# Substitutions in a nanobody against YloU

The target was the alkaline shock family protein YloU from Pseudonocardia.

Target sequence: MPDVPDRAADVAAAVLAHPDIARLDGGPFGTVASYRPGRRRLLGVRIGAGDEPVELAVVVRLGTPLPQLAEELGAVVRGVLGPVPVEVTFSDVVSAPGPAAARPGGDRPDP

Starting nanobody, numbered sequentially like the target: QVQLQESGGGLVQPGGSLRLSCAASGDVANIYLLGWYRQSPGKQRELVATINKYGDKSHVYSVKGRFTISRENAKNAWYLQMNSLKPEDTGVYYCHAVLELGATSWGQGTQVTVSS

Predicted starting complex, target first:
């Protein structure tokens, strides 16, 4: 039973594969999560009952306008699950990696 | 494990058309989502369109009505038909596969240049 694929994990993997996504989180109230028996809570994806939207909570890299990124993430989720409404919460914005080789003192780690 | 190879890029005038292909090899039955992304100079890689293994498609607004993602059922190939091309469509186009259990794979990219 532990190796059965689950849809929330597939959504999370697809969302994390998007290059503008730094990580998933639980949202400002910790409520965007999926619960799995005997295993860890999966943050950042909640697949609601019936006609409820799929909820995402993400930390994103600065660069892409957020309305455009919400559209892209909706397309990712619908690619995994089929036609569903999607709501995206942007929990934080972090620095994008700078353009290549901009600064001599720039061995900065990701923020 | 999946390997992806894009082809079909090139130089085209505004208003022209191109058809990109993404050929997959390896564990292709495990691909449940394929996307096309593009990267213009000085920008981050952005999603263009997705298609799942059931044929459900989604396109971002900037390409809706001009680009169509598709899959050839008899082959391990996906396509992006690009019509009414504009200079802002210039960039490197990548196919990207998401497999079951979370593994992902990127192709090497194919250059599309739209200029007079």

All structures and binding changes described here came from computational prediction, and none was measured.

## T to N at position 50 and N to Y at position 52

In the binder's CDR2, T50 and N52 hydrogen-bonded to the backbone of target A75 and G79, respectively, and N52 also rested against G79. Replacing both was predicted to be very damaging. The variant could not be placed reliably, perhaps because those bonds to the target helix were disturbed, and the starting design was retained.

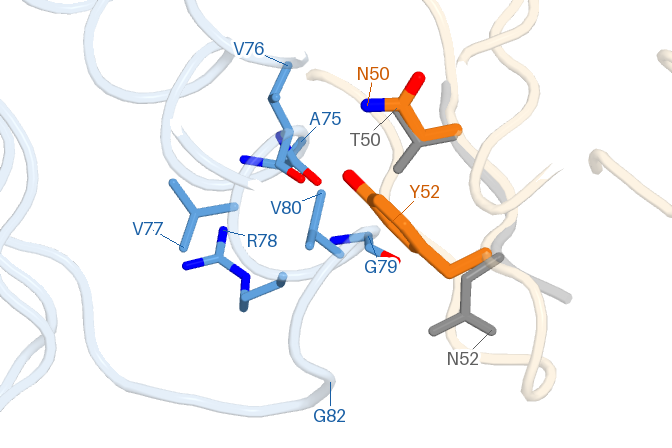
T to N at position 50 and N to Y at position 52, overlaid on the earlier pose near target A75 and G79, with old side chains gray, new ones orange and target residues blue. Here and below, any dashes link polar atoms that lie close in one sampled model; only those that persist from model to model count as bonds in the text.

## S to W at position 58 and G to I at position 102

Binder S58, in CDR2, lay against target A75, while G102, in CDR3, grazed target A13. Predicted binding was greatly reduced, and no dependable complex emerged. Either larger side chain might have crowded the helix facing it.

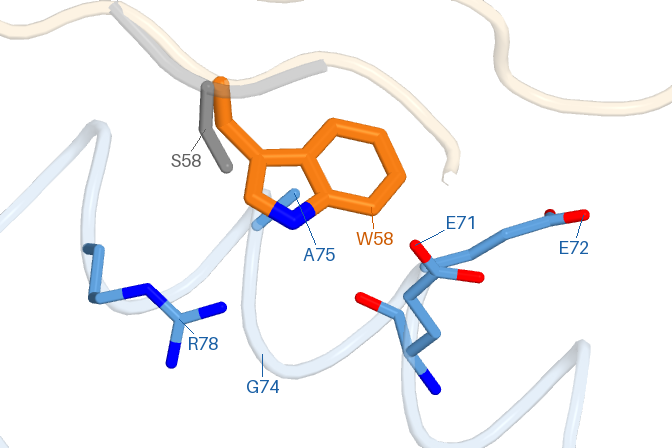
S to W at position 58, overlaid on the earlier pose near target A75 and R78.

## S to P at position 58

Here the serine beside target A75 was replaced alone. The variant was predicted to bind much worse, with its placement uncertain. Proline lacks an amide hydrogen and restricts the backbone, so it may have distorted this part of CDR2.

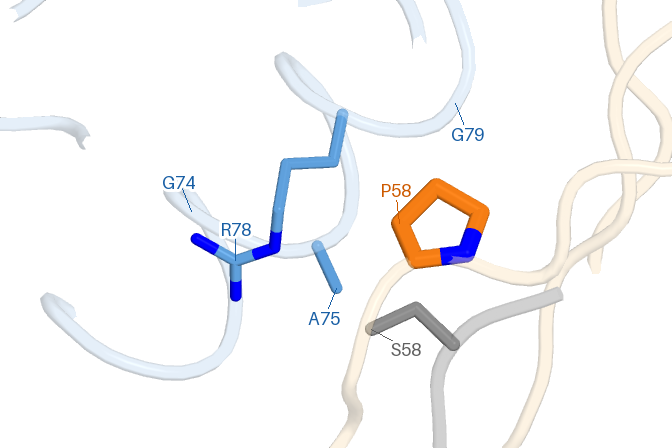
S to P at position 58, overlaid on the earlier pose near target A75 and R78.

## N to Y at position 52

This substitution changed only the binder asparagine bonded to the backbone of target G79. It was expected to hurt severely and yielded no trustworthy pose. Tyrosine at 52 was thus sufficient for a large predicted loss, probably because its ring could not reproduce a short amide's close approach to the helix.

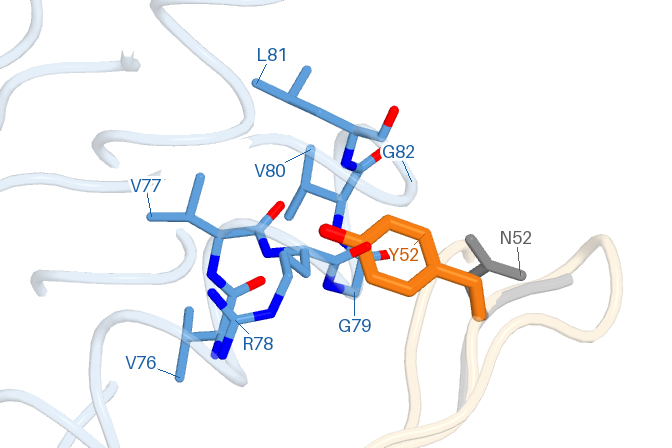
N to Y at position 52, overlaid on the earlier pose near target G79 and V80.

## S to R at position 58 and G to D at position 102

Charges replaced binder S58, next to target A75, and G102, at the fringe of target A13. The pair was predicted to be strongly damaging, and the binding mode was unresolved. Arginine might have been repelled by target R78, although the aspartate could also have been responsible.

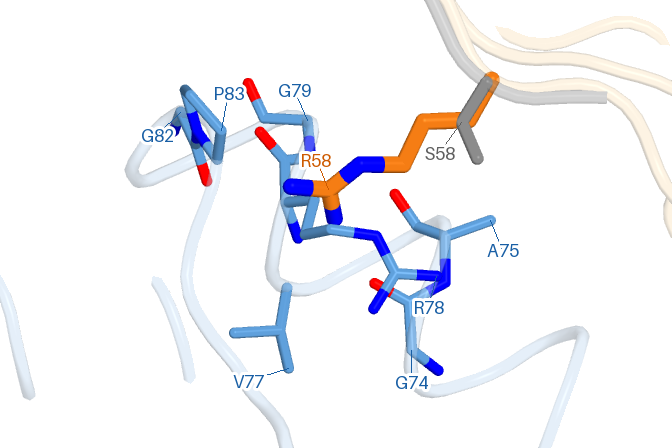
S to R at position 58, overlaid on the earlier pose near target A75 and R78.

## D to M at position 56

Binder D56, in CDR2, only brushed target G82, just beyond the end of a helix. With methionine, predicted binding improved, and this variant became the best design so far. M56 settled against target L81, and binder Q44 gained a hydrogen bond to target T64. An uncharged side chain probably suited this spot because helix C-termini expose carbonyl oxygens, which disfavor nearby negative charge.

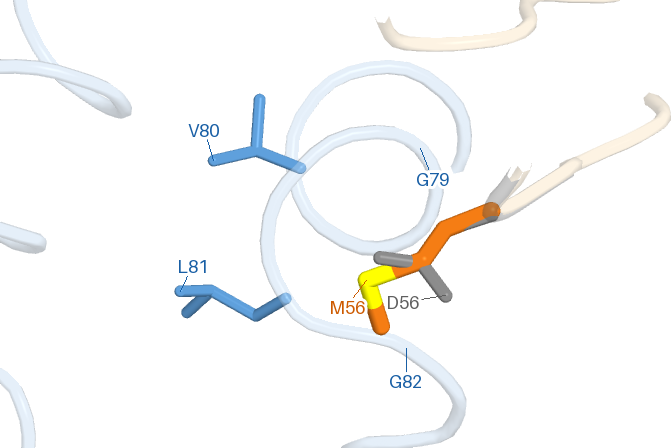
D to M at position 56 near target L81 and G82, with the old binder overlaid on the new pose.

## Y to H at position 32 and S to Y at position 58

In the M56 design, Y32 of CDR1 contacted target D10 and V80. Binder S58 lay against target A75 and R78 and hydrogen-bonded to the A75 backbone. The double variant was predicted to bind far worse and was set aside. It had no reliable pose; bulk at 58 was a plausible cause, but the histidine was not tested separately.

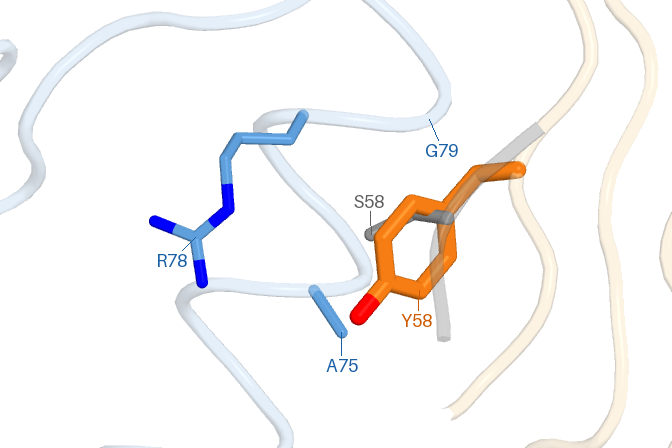
S to Y at position 58 near target A75, R78 and G79.

## M to N at position 56 and T to H at position 104

Binder M56 contacted target L81, and T104, in CDR3, contacted target A17. Together the substitutions were predicted to be advantageous, and both were carried forward. N56 lay against target G82, while H104 kept the A17 contact. Binder Y32 left target V80 but hydrogen-bonded to the backbone of D10 and A14, and binder S58 lost its bond to A75. A neutral amide may have suited the helix end, though neither substitution could be credited alone.

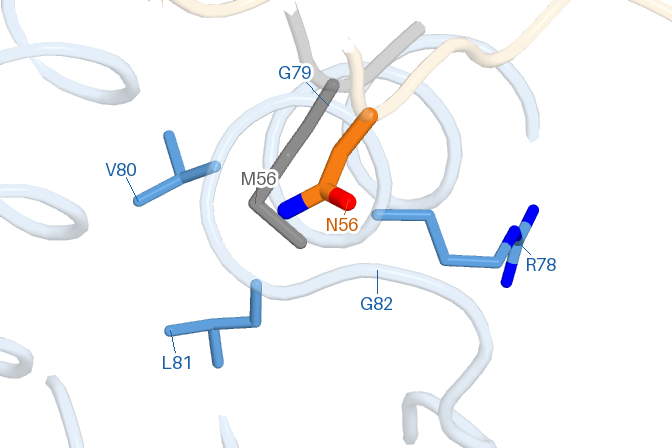
M to N at position 56 near target V80, L81 and G82.

## S to D at position 58 and A to G at position 103

Binder S58 still touched target A75 and R78, whereas A103, in CDR3, had no lasting target contact. Predicted binding improved greatly, making this the best design so far. D58 kept both contacts and added a salt bridge to R78, while G103 stayed clear of the target. Binder Y32 exchanged its backbone bonds for renewed contact with target V80. The charge pairing was the likeliest explanation, although an effect of glycine on the loop could not be excluded.

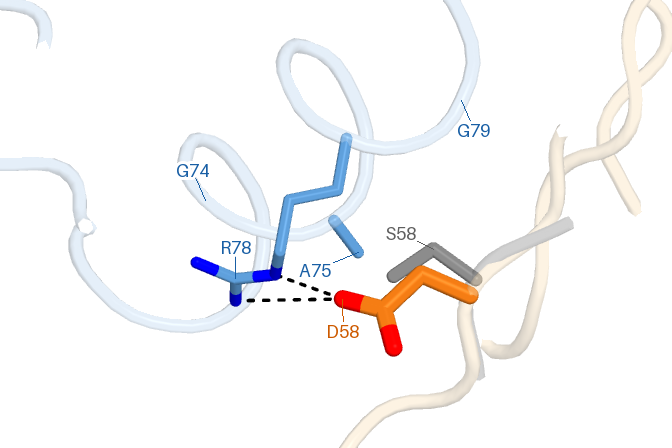
S to D at position 58 near target A75 and R78.

## L to G at position 101

Binder L101, in CDR3, made no persistent contact with the target. Its replacement was predicted to be tolerated, with essentially no change, so leucine was kept. Glycine made no steady contact either, suggesting that this side chain contributed little to the interface.

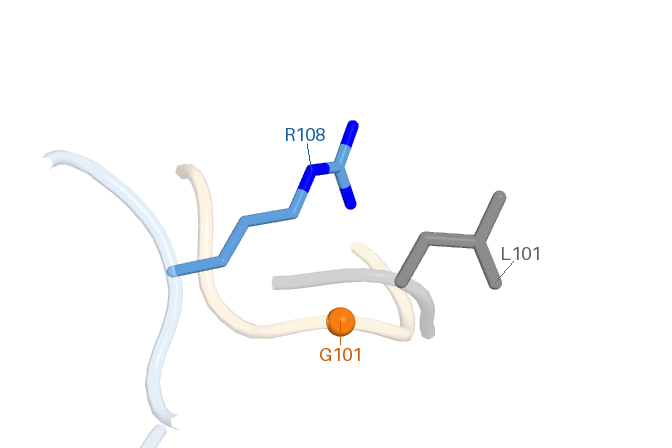
L to G at position 101, shown with target R108.

## N to M at position 56 and D to Y at position 58

In the best design so far, N56 touched target G82 and hydrogen-bonded to the V80 backbone, while D58 paired with target R78. Replacing both was expected to hurt badly, and no credible complex was obtained. Since methionine had been accommodated earlier, suspicion fell mainly on tyrosine, which added bulk and removed the charge.

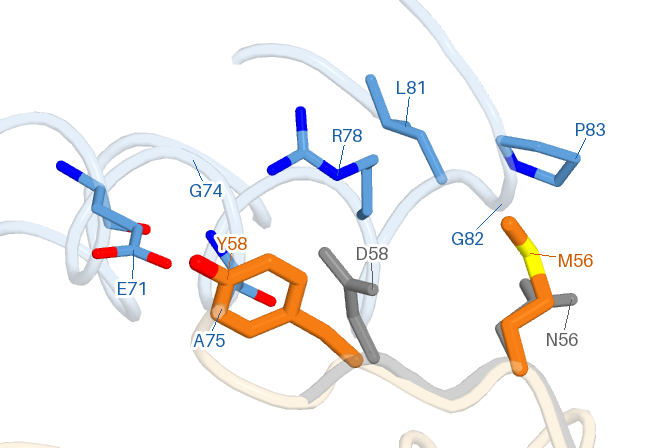
N to M at position 56 and D to Y at position 58, overlaid on the earlier pose near target R78 and G82.

## N to D at position 56

This substitution restored the starting residue in place of the amide bonded to target V80. The variant was predicted to bind worse. D56 held no steady contact and the pose shifted: binder L33 and N52 lost their interactions with V80, and binder D58 its close contact with target R78, despite new hydrogen bonds elsewhere. Aspartate resembles asparagine in shape but cannot donate a hydrogen bond to a backbone carbonyl, which probably explained the loss.

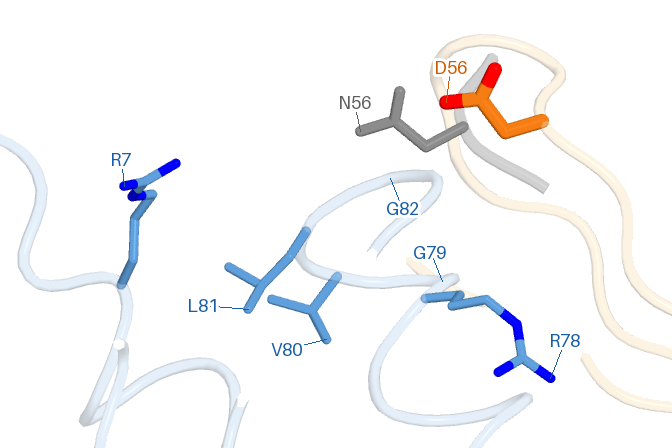
N to D at position 56 near target V80 and G82.

## N to E at position 56

A longer acid replaced the same asparagine beside target V80 and G82. Predicted binding was sharply reduced. E56 only skimmed target R78, G82 and P83, and the binder shifted, with its L33 moving from target V80 to V76. Extra reach apparently did not compensate for negative charge at the helix end.

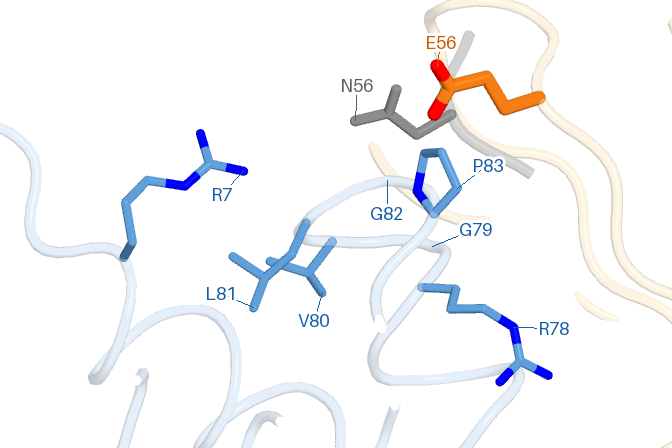
N to E at position 56 near target R78, G82 and P83.

## L to A at position 33 and D to Y at position 58

Binder L33, in CDR1, covered target G79 and V80, and D58 formed the salt bridge to target R78. The combination was predicted to be highly damaging and left the pose undetermined. Every variant with tyrosine at 58 had fared similarly, so the cost of trimming the leucine remained unknown.

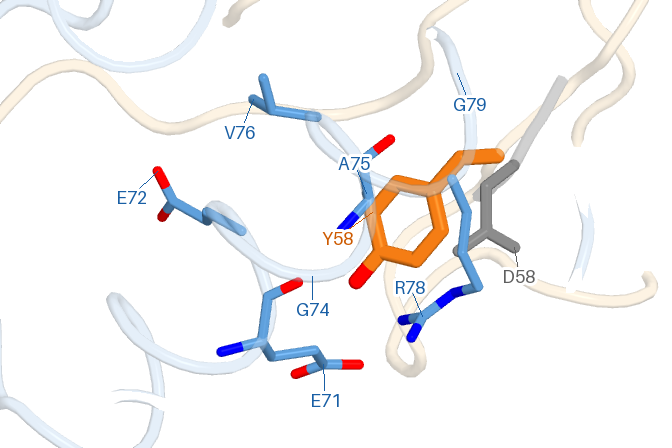
D to Y at position 58, overlaid on the earlier pose near target A75 and R78.

## D to N at position 58 and H to Y at position 96

Binder D58 engaged target A75 and R78, and H96, in CDR3, rested on target A17. This variant was predicted to bind much worse and could not be positioned with confidence. Asparagine would have removed the salt bridge, but serine had supported a complex without one, so crowding by Y96 may also have mattered.

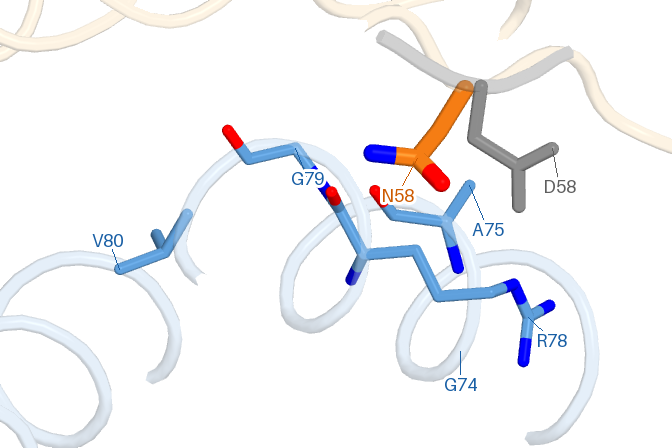
D to N at position 58, overlaid on the earlier pose near target A75 and R78.

## N to Y at position 52 and K to D at position 57

Binder N52 now hydrogen-bonded to the backbone of both target G79 and V80, while K57, also in CDR2, made glancing contact with target R78 and G79. The substitutions were expected to hurt greatly, and no convincing pose was found. Tyrosine at 52 had done likewise alone, so little could be inferred about D57.

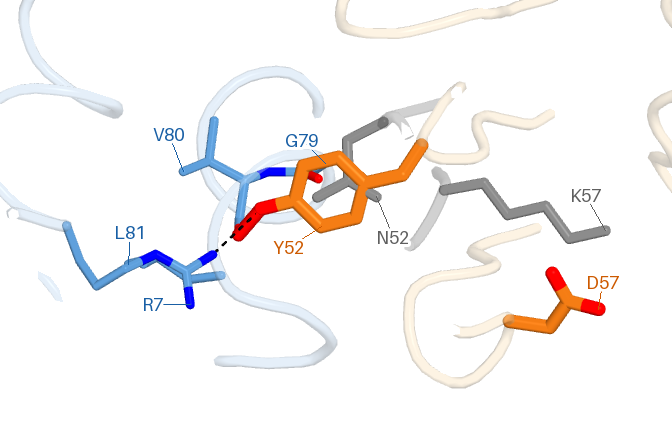
N to Y at position 52 and K to D at position 57 near target G79 and V80.

## Y to I at position 32 and N to G at position 56

Binder Y32 spanned target D10 and V80, and N56 was bonded to the V80 backbone. Predicted binding fell steeply, so the pair was not adopted. In a shifted pose, I32 retained D10, G56 had no stable contact, and binder L33 and N52 lost their hold on V80. Removing the amide may have loosened CDR2 from the helix end.

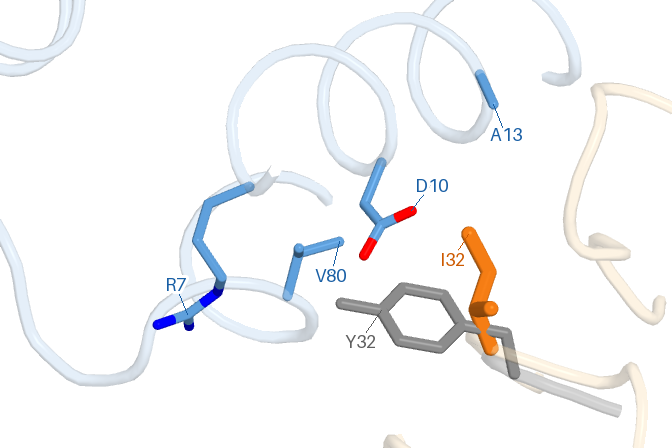
Y to I at position 32 near target D10 and V80.

## Y to I at position 32

The tyrosine touching target D10 and V80 was next replaced with N56 left intact. This was predicted to be advantageous and gave a new best design so far. I32 contacted only D10, but binder L33 gained contact with target V76, binder T50 with A75, and binder V98 with A13. The smaller side chain may have let its neighbors sit closer to the helices. The comparison also implicated G56 in the preceding loss.

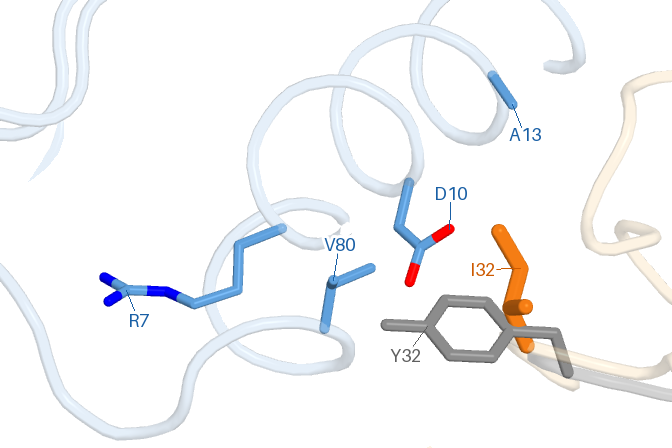
Y to I at position 32 near target D10, A13 and V80.

## I to L at position 32

Binder I32, against target D10, was exchanged for its isomer. Predicted binding was about unchanged, and isoleucine was retained. L32 made the same contact, suggesting that moderate size and aliphatic character mattered more than branching.

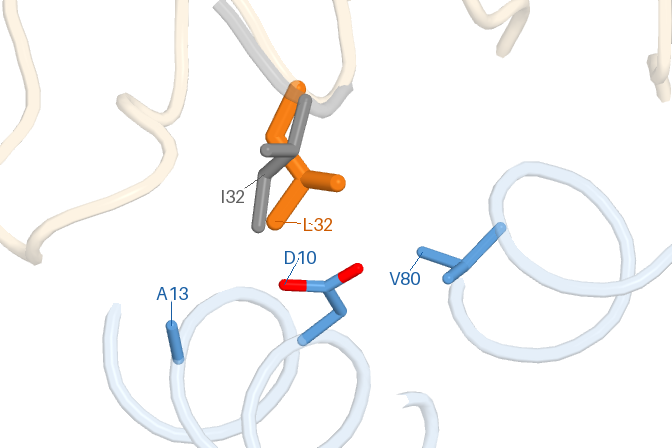
I to L at position 32 near target D10.

## The resulting design and the target's preferences

The best design overall carried Y to I at position 32, D to N at 56, S to D at 58, A to G at 103 and T to H at 104. It was predicted to bind far better than the starting nanobody, with a confidently modelled interface.

Final sequence: QVQLQESGGGLVQPGGSLRLSCAASGDVANIILLGWYRQSPGKQRELVATINKYGNKDHVYSVKGRFTISRENAKNAWYLQMNSLKPEDTGVYYCHAVLELGGHSWGQGTQVTVSS

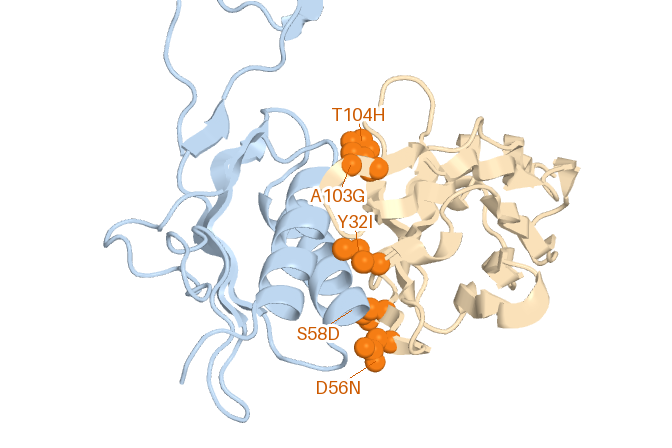
The whole final complex, with the target pale blue, the binder pale orange and side chains that differ from the start as orange spheres.

The predictions favored compact polar CDR2 side chains along the target helix ending at L81. Binder T50, N52 and N56 hydrogen-bonded to its backbone at A75, G79 and V80, and the short acid D58 paired with target R78. In CDR1, isoleucine or leucine at 32 suited the spot beside target D10, while L33 covered target V76, G79 and V80.

Binder H96, V98 and H104 lay over the target's alanine patch of A13, A14 and A17. In the framework, Y37 and W106 met target P19, and E46, L47, V60 and Y61 engaged the stretch comprising target Q68, E71 and E72. Most of these supporting positions were never varied, so their ideal side chains remained unknown.

The predictions argued against tyrosine at 52, acids at 56 and proline at 58. On the evidence of paired substitutions, they also disfavored glycine at 56 and bulky or positive residues at 58. Overall, they favored short side chains that bond to the target's exposed backbone, modest aliphatic groups beside them, and a negative charge facing R78 but kept away from the helix end.